# Fitting a nanobody to the mixed surface of an ABM domain

A surface that mixes charged, polar and greasy groups poses a problem of matching. Polar atoms give up water when they are buried and need new partners in return, while hydrophobic patches need side chains of the right shape. The site considered here, on a bacterial ABM domain-containing protein, spreads these demands across helices, loops and strands. The binder is a nanobody, a single antibody domain with three recognition loops, CDR1 to CDR3.

Target sequence: MSGVTLTGTLTCATTGEAALVRRLLPAHIAASRAEPGCLRFDVTPRACGRVWDVSEEFTCADAFDAHQRRTQASLWGSATAHITRAFTRSEGPAG

Starting nanobody: QVQLQESGGGLVQAGGSLRLSCAASGTTSRIYATGWYRQAPGKERELVASILSSGKTIYADSVKGRFTISRDNAKNTVYLQMNSLKPEDTAVYYCAVGKPGPGNPYTLKRYWGQGTQVTVSS

Computed backbone of the complex, before any changes:
Amino acid sequence: MSGVTLTGTLTCATTGEAALVRRLLPAHIAASRAEPGCLRFDVTPRACGRVWDVSEEFTCADAFDAHQRRTQASLWGSATAHITRAFTRSEGPAG
Amino acid sequence: QVQLQESGGGLVQAGGSLRLSCAASGTTSRIYATGWYRQAPGKERELVASILSSGKTIYADSVKGRFTISRDNAKNTVYLQMNSLKPEDTAVYYCAVGKPGPGNPYTLKRYWGQGTQVTVSS
């Protein structure tokens, strides 16, 4: 099975968007880490307080797809829908 | 590129209503979300309302019950119905869309309109 890695940045345009991310992110991280096939789920703020580094890893494409569906349906997904993302997906051995 | 044109702003008495329109043209496929933001003088731009491609809506607490966002897919237009307007609603209102960048579905870029002024007098 090929694992899936997603890396990149989430960039907030305003302090209001940043506050929303800080408020909703802990529950999103906890839910993501609890999903079957989640190997790593890190979302770490940069010092500026407006940008987060995203690093996710899943055991297979099916696990990643399930994560994407849950995320889109969640409060996190709805509330942060306009926040700029620059992600890259890659595949390889699950690690 | 997607281009956004806002209209419907103006001067209105407190308690009145306005309907803003955001017409999208150009590359309008794959729009994930359309939102209305506002910026009062000396303040940061803030989200007012958003409608997702799924039809789900999101409102700022300050406008819930007074503002309604809706979408007409045939016209590629999103509306903001603003009722019971208050002087604190005075701002430039901007439309924004979120959509993926070319060739990478895991990006989300935000594109802005030029803004329309809403002024609510007491």

Residues are numbered sequentially along each chain, with no antibody numbering scheme. All structures and binding effects are computed, and none is measured.

In the starting model, the binder's CDR3 runs along a target strand, pairing backbone to backbone with Arg85 and Phe87. The target's His82, in the loop preceding that strand, lies among residues from all three CDRs. The binder's CDR2 covers the target's helical Ser78, and its framework residue Glu44 reaches the target's Thr14, Thr15 and Arg50. Each step makes one or more replacements in the working design, the best sequence so far, and is judged against it.

## Step 1: Leu52Phe

The complex bearing Leu52Phe is predicted to be looser than that of the working design. The binder's Leu52, in CDR2, packs against the target's Ser78. Phenylalanine is also hydrophobic, but its broad, rigid ring may fit less well against the helix. The variant has no reliable modelled position on the target, so this remains an inference. Leu52 stays.

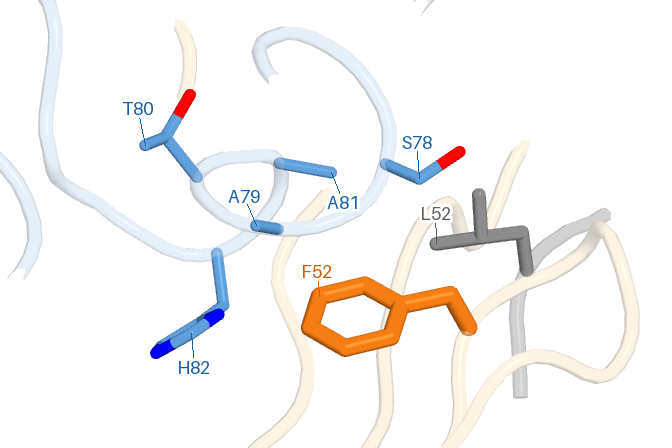
Leu52Phe beside target residues Ser78 to His82, with the old side chain in gray, the new one in orange and the target in blue. Each close-up shows one of several predicted models, with close polar atoms joined by dashes; a bond that most other predictions lack is treated as absent in the text.

## Step 2: Ala96Ser/Arg110Gln

Ala96Ser/Arg110Gln is flagged for a predicted loss of affinity. In CDR3, Ala96 only grazes the target's His82, whereas Arg110 packs against it, hydrogen-bonds to its backbone and forms a salt bridge with the target's Glu17. Glutamine can donate hydrogen bonds but has no charge to pair with glutamate. That is a plausible cause, although the variant's placement is uncertain and Ser96 may contribute. Neither replacement is kept.

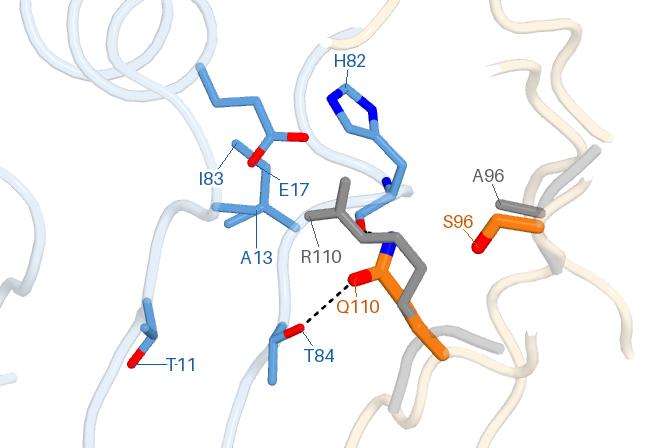
Arg110Gln and Ala96Ser, with target residues including Glu17, His82 and Thr84.

## Step 3: Ile58Leu/Tyr106Glu

Against the working design, Ile58Leu/Tyr106Glu loses on predicted affinity. The binder's Ile58, in CDR2, rests on the target's Ser78. Tyr106, in CDR3, packs against the target's Leu6, Phe64, Phe87 and Arg89, hydrogen-bonds to Arg89 and pairs with the backbone of Phe87. Glutamate might suit the arginine, but would bring a charge to an otherwise hydrophobic patch. With no dependable model of the complex, that cost cannot be separated from the reshaping at position 58. The pair is discarded.

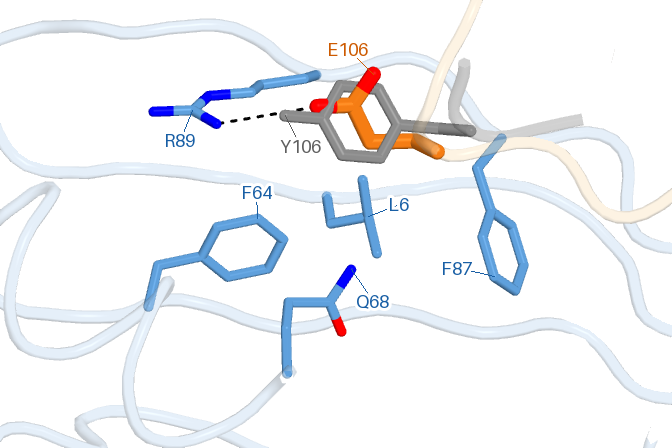
Tyr106Glu with the target's Leu6, Phe64, Gln68, Phe87 and Arg89.

## Step 4: Ala33Met/Ile58Ala

For Ala33Met/Ile58Ala, binding is expected to fall sharply. The binder's Ala33, in CDR1, lies directly against the target's His82, where a long methionine may lack room. Shortening Ile58 also removes much of the side chain that covers the target's Ser78. Either could matter, and the variant cannot be placed with confidence. The working design is unchanged.

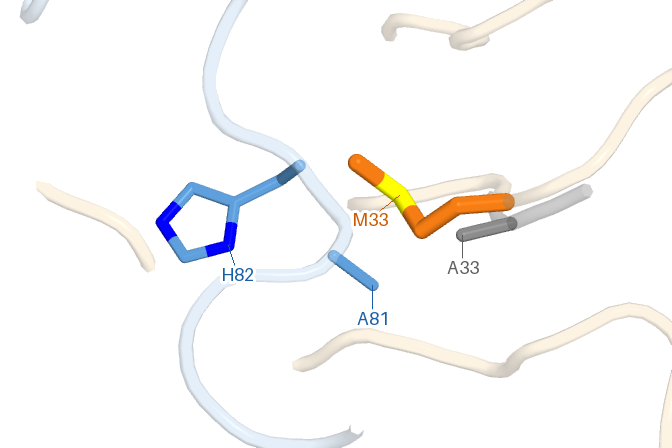
Ala33Met next to the target's Ala81 and His82.

## Step 5: Ala33Leu/Gly98Ile

In the Ala33Leu/Gly98Ile variant, predicted recognition of the target is far poorer than in the working design. Ala33 packs on the target's His82, and Gly98, in CDR3, just brushes it. Enlarging both may crowd the histidine, though no reliable complex emerges to show this. Both larger residues tried at position 33 fare badly, each alongside another replacement. Ala33 and Gly98 are retained.

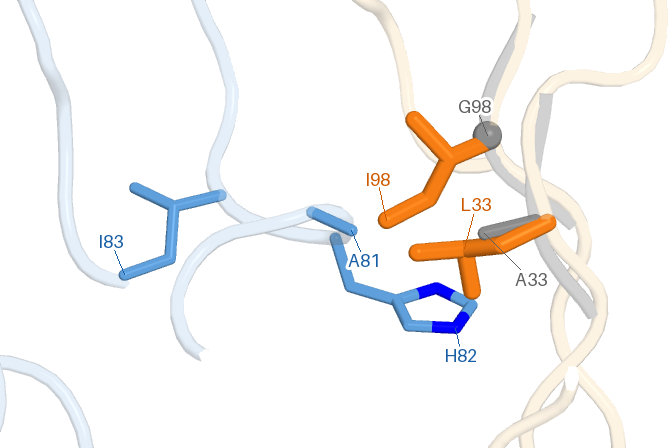
Ala33Leu and Gly98Ile, laid onto the earlier design's pose, near the target's Ala81, His82 and Ile83.

## Step 6: Leu108Gly

The predicted consequence of Leu108Gly is greatly weakened binding. The binder's Leu108 packs against the target's His82 and Arg85 while its backbone pairs with that of Arg85. Glycine can make the same backbone bond, but offers no side chain for packing and makes the chain more flexible. The variant's position is unresolved, yet this single replacement suggests that the backbone needs a side chain's support here. Leu108 stays.

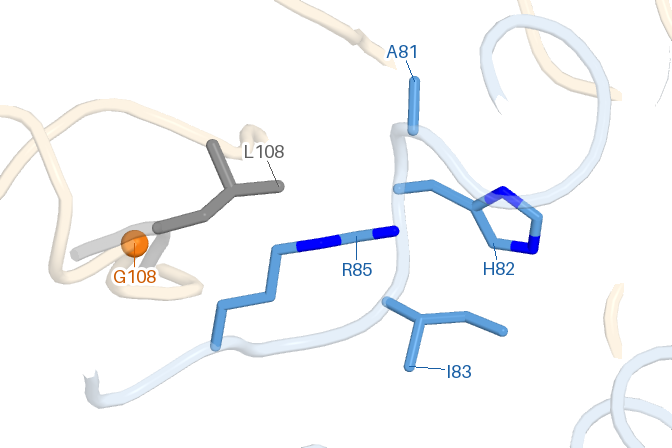
Leu108Gly with the target's Ala81, His82, Ile83 and Arg85.

## Step 7: Thr107Ile/Leu108Arg

The complex bearing Thr107Ile/Leu108Arg is likely tighter, by prediction, than that of the working design. Like the threonine before it, the binder's Ile107 makes only glancing contact with target residues Arg85 to Phe87. Arg108 gives up the packing on His82, keeps the packing and backbone pairing with Arg85, and adds a hydrogen bond to the backbone of the target's Ala81.

Arginine's long stem can stand in for leucine while its tip donates hydrogen bonds. The nearby like charge of Arg85 appears tolerable, although the gain cannot be assigned to either replacement alone. Both enter the working design.

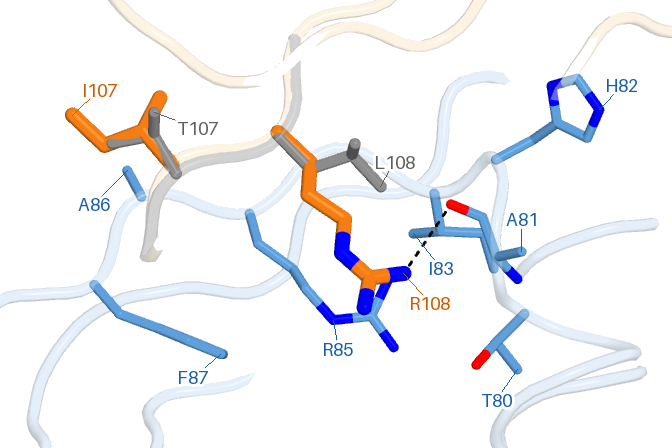
Leu108Arg and Thr107Ile, with target residues including Ala81, His82, Arg85 and Phe87.

## Step 8: Ser53Arg/Gly98Thr

Ser53Arg/Gly98Thr is flagged for a predicted gain in affinity. Position 53, in CDR2, has no lasting contact with the target before or after. Gly98 also has none in the working design, but Thr98 packs against the target's His82 and hydrogen-bonds to its backbone. A compact side chain with a hydroxyl plausibly suits this partly polar space, though an indirect effect of Arg53 is possible. Both are carried forward.

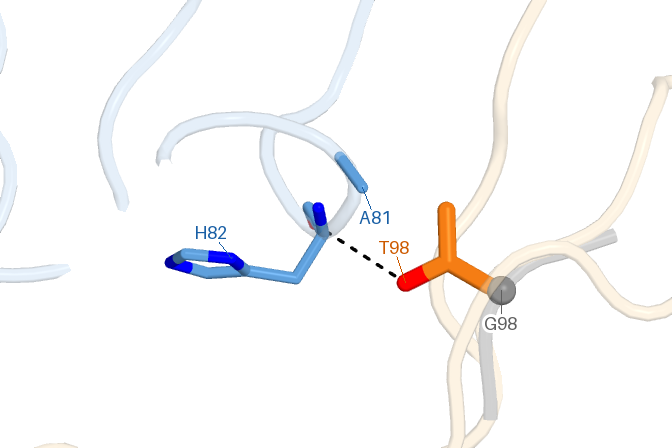
Gly98Thr beside the target's Ala81 and His82.

## Step 9: Thr98Ser/Arg108Leu

Against the working design, Thr98Ser/Arg108Leu loses heavily on predicted affinity. The binder's Ser98 still packs on the target's His82 but loses the hydrogen bond to its backbone, perhaps because threonine's methyl group helps orient the hydroxyl. Leu108 keeps its contacts with the target's Arg85 but neither packs on Ala81 nor bonds to it. Together, these losses suggest that polar contacts with this loop matter. Thr98 and Arg108 remain.

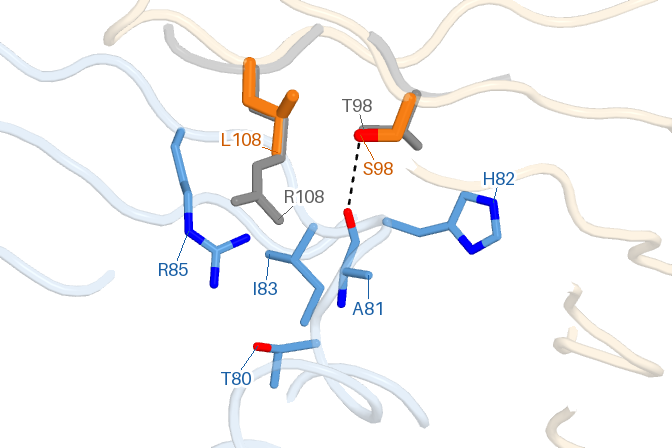
Arg108Leu and Thr98Ser, with target residues including Ala81, His82 and Arg85.

## Step 10: Asn104Asp/Tyr106Gly

For Asn104Asp/Tyr106Gly, the model expects binding to fall steeply. The binder's Asn104, in CDR3, hydrogen-bonds to the backbone of the target's Phe87. Aspartate has a similar shape but lacks the amide donor, and Gly106 removes the ring covering the target's Leu6, Phe64 and Phe87. Both could undermine this end of the interface, although the variant has no trustworthy placement. Neither is adopted.

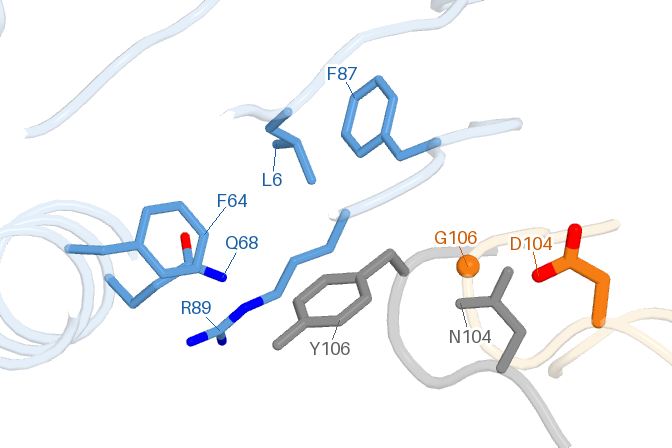
Tyr106Gly and Asn104Asp, with the target's Leu6, Phe64, Gln68, Phe87 and Arg89.

## Step 11: Thr98Arg/Arg108Gln

In the Thr98Arg/Arg108Gln variant, recognition is predicted to be much poorer. Arginine may be too long for the place Thr98 occupies against the target's His82. Glutamine, shorter than Arg108, may fail to reach the target's Ala81 backbone, and removing the like charge beside Arg85 does not rescue the pair. These readings are tentative because the complex is poorly defined. The working design stands.

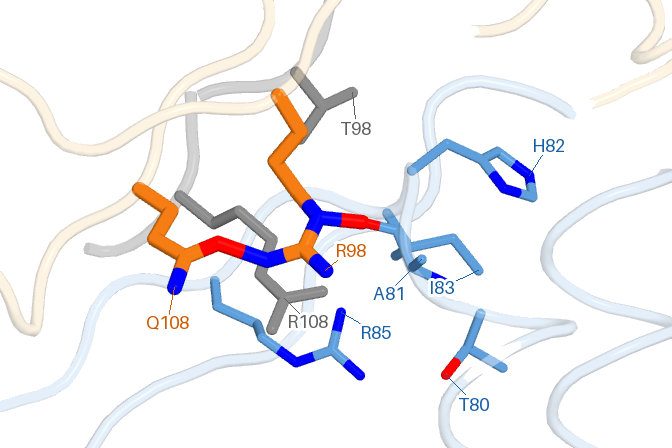
Arg108Gln and Thr98Arg, with target residues including Ala81, His82 and Arg85.

## Step 12: Thr98Tyr/Arg110Thr

The expected consequence of Thr98Tyr/Arg110Thr is much weaker binding. Tyrosine keeps a hydroxyl at position 98, but carries it at the far end of a ring that may crowd the target's His82. Threonine at 110 has neither the reach nor the charge for the salt bridge with the target's Glu17. No reliable structure distinguishes these possibilities, and both replacements are dropped.

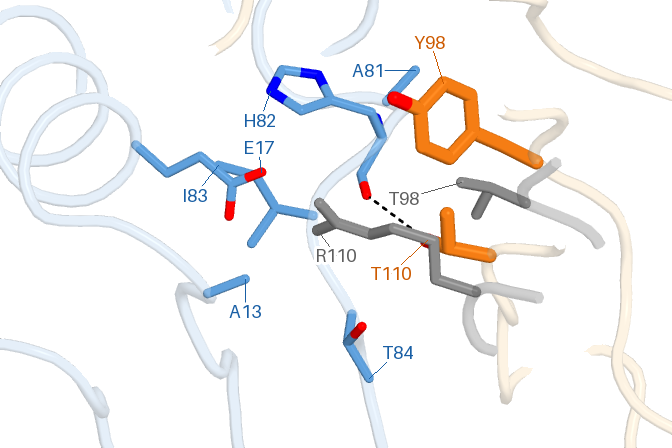
Thr98Tyr and Arg110Thr, with target residues including Glu17, Ala81 and His82.

## Step 13: Asn104Tyr

The complex bearing Asn104Tyr is predicted to be far looser than that of the working design. The hydrogen bond from the binder's Asn104 to the target's Phe87 backbone disappears, and Tyr104 finds no steady contact in its place. Since nothing else is replaced, the loss traces to this position. A short amide probably suits this strand edge better than a bulky ring, and Asn104 stays.

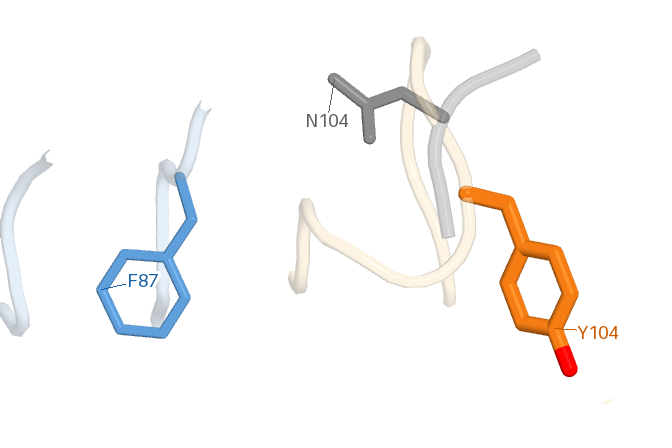
Asn104Tyr near the target's Phe87.

## Step 14: Pro100Leu

Pro100Leu is flagged for a large predicted gain in affinity. Neither proline nor leucine at this CDR3 position holds a contact with the target, but contacts shift elsewhere. The binder's Glu44 gains a hydrogen bond to the target's Gly16 backbone, and Ile58 regains its packing on Ser78. Thr98 now hydrogen-bonds to the side chain of the target's His82 instead of its backbone.

Proline restricts backbone geometry, so its removal may let CDR3, and with it the whole nanobody, settle more favorably. The contacts do not establish that mechanism. Leu100 joins the working design.

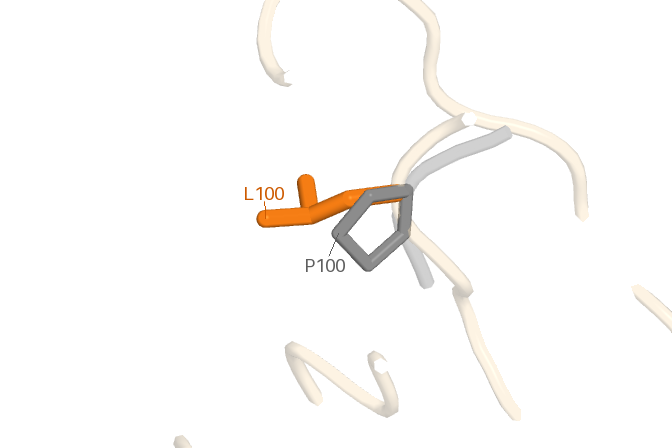
Pro100Leu, with no target residue close enough to be drawn.

## Step 15: Tyr32Asn

Against the working design, Tyr32Asn loses on predicted affinity. The binder's Tyr32, in CDR1, lightly touches the target's Gln72 and Ala81, whereas asparagine only skims Ala81. Elsewhere, Glu44 loses its bond to the target's Gly16, and Thr98 recovers one to the His82 backbone. These small shifts do not clearly explain the result, though the ring may help position the binder. Tyr32 is retained.

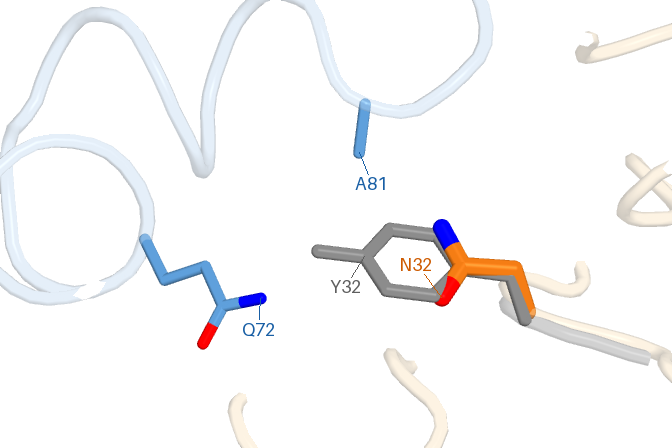
Tyr32Asn with the target's Gln72 and Ala81.

## Step 16: Thr98Ile/Arg110Ile

For Thr98Ile/Arg110Ile, binding is expected to drop substantially. The binder's Ile98 is branched like threonine and still packs on the target's His82, but has no hydroxyl to bond with it. Ile110 loses the salt bridge to the target's Glu17 and the contacts with His82, leaving only a faint touch on Thr84. Glu44 also loses its bond to Gly16. Hydrophobic bulk appears a poor substitute for these polar interactions, and the pair is discarded.

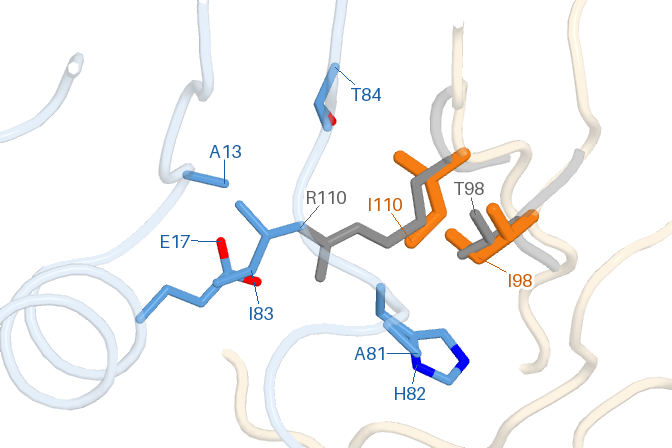
Arg110Ile and Thr98Ile, with target residues including Glu17, His82 and Thr84.

## Step 17: Arg108Thr/Arg110Phe

In the Arg108Thr/Arg110Phe variant, predicted recognition is far poorer than in the working design. Threonine is probably too short to bond with the target's Ala81 as Arg108 does, and phenylalanine cannot reproduce Arg110's salt bridge with Glu17. The variant's placement is uncertain, so the share of each is unknown. Both arginines remain.

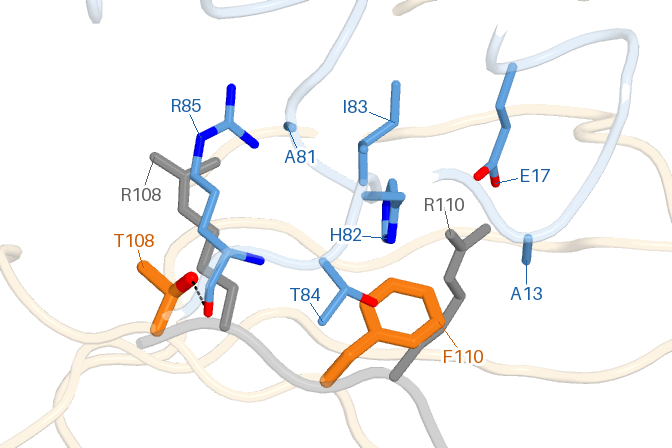
Arg108Thr and Arg110Phe, with target residues including Glu17, Ala81, His82 and Arg85.

## The resulting design

The best design is the one reached in step 14, carrying Ser53Arg/Gly98Thr/Pro100Leu/Thr107Ile/Leu108Arg. Its interface is modelled with confidence, and it is predicted to bind far better than the starting nanobody.

Final sequence: QVQLQESGGGLVQAGGSLRLSCAASGTTSRIYATGWYRQAPGKERELVASILRSGKTIYADSVKGRFTISRDNAKNTVYLQMNSLKPEDTAVYYCAVTKLGPGNPYIRKRYWGQGTQVTVSS

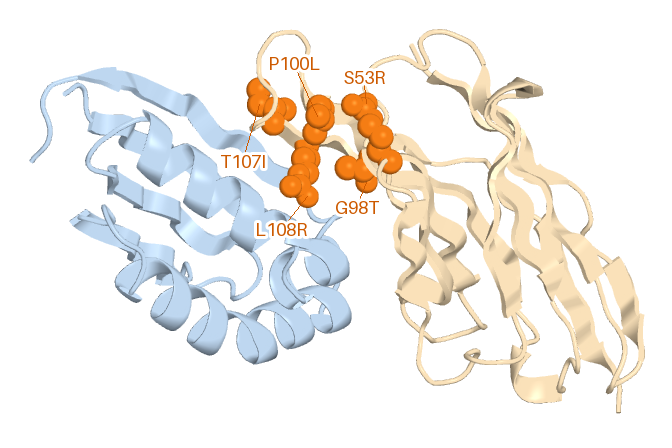
The whole final complex, with the target in pale blue, the binder in pale orange and the side chains that differ from the start as orange spheres.

## What this target asks of a binder

Around the target's His82, the predictions favor close packing combined with hydrogen bonds: a small Ala33, a compact, hydroxyl-bearing Thr98, and long, positive side chains at 108 and 110. Arg108 reaches the target's Ala81 backbone, and Arg110 pairs with Glu17. Much of this evidence comes from paired replacements, so it supports the arrangement more firmly than any single member.

Along the target's strand, the predictions favor keeping the backbone pairing with Arg85 and Phe87, the amide of the binder's Asn104, and the ring of Tyr106 over the hydrophobic patch. Aliphatic Leu52 and Ile58 suit the helix at the target's Ser78. The binder's Glu44 supplies a salt bridge to Arg50, although no step tests it. At the margins, leucine is preferred to proline at 100, and tyrosine to asparagine at 32.

The changes to avoid, by the same predictions, are bulk at 33 or 98, large rings at 52 or 104, glycine at 108, loss of the ring at 106, and loss of the positive charge facing the target's Glu17.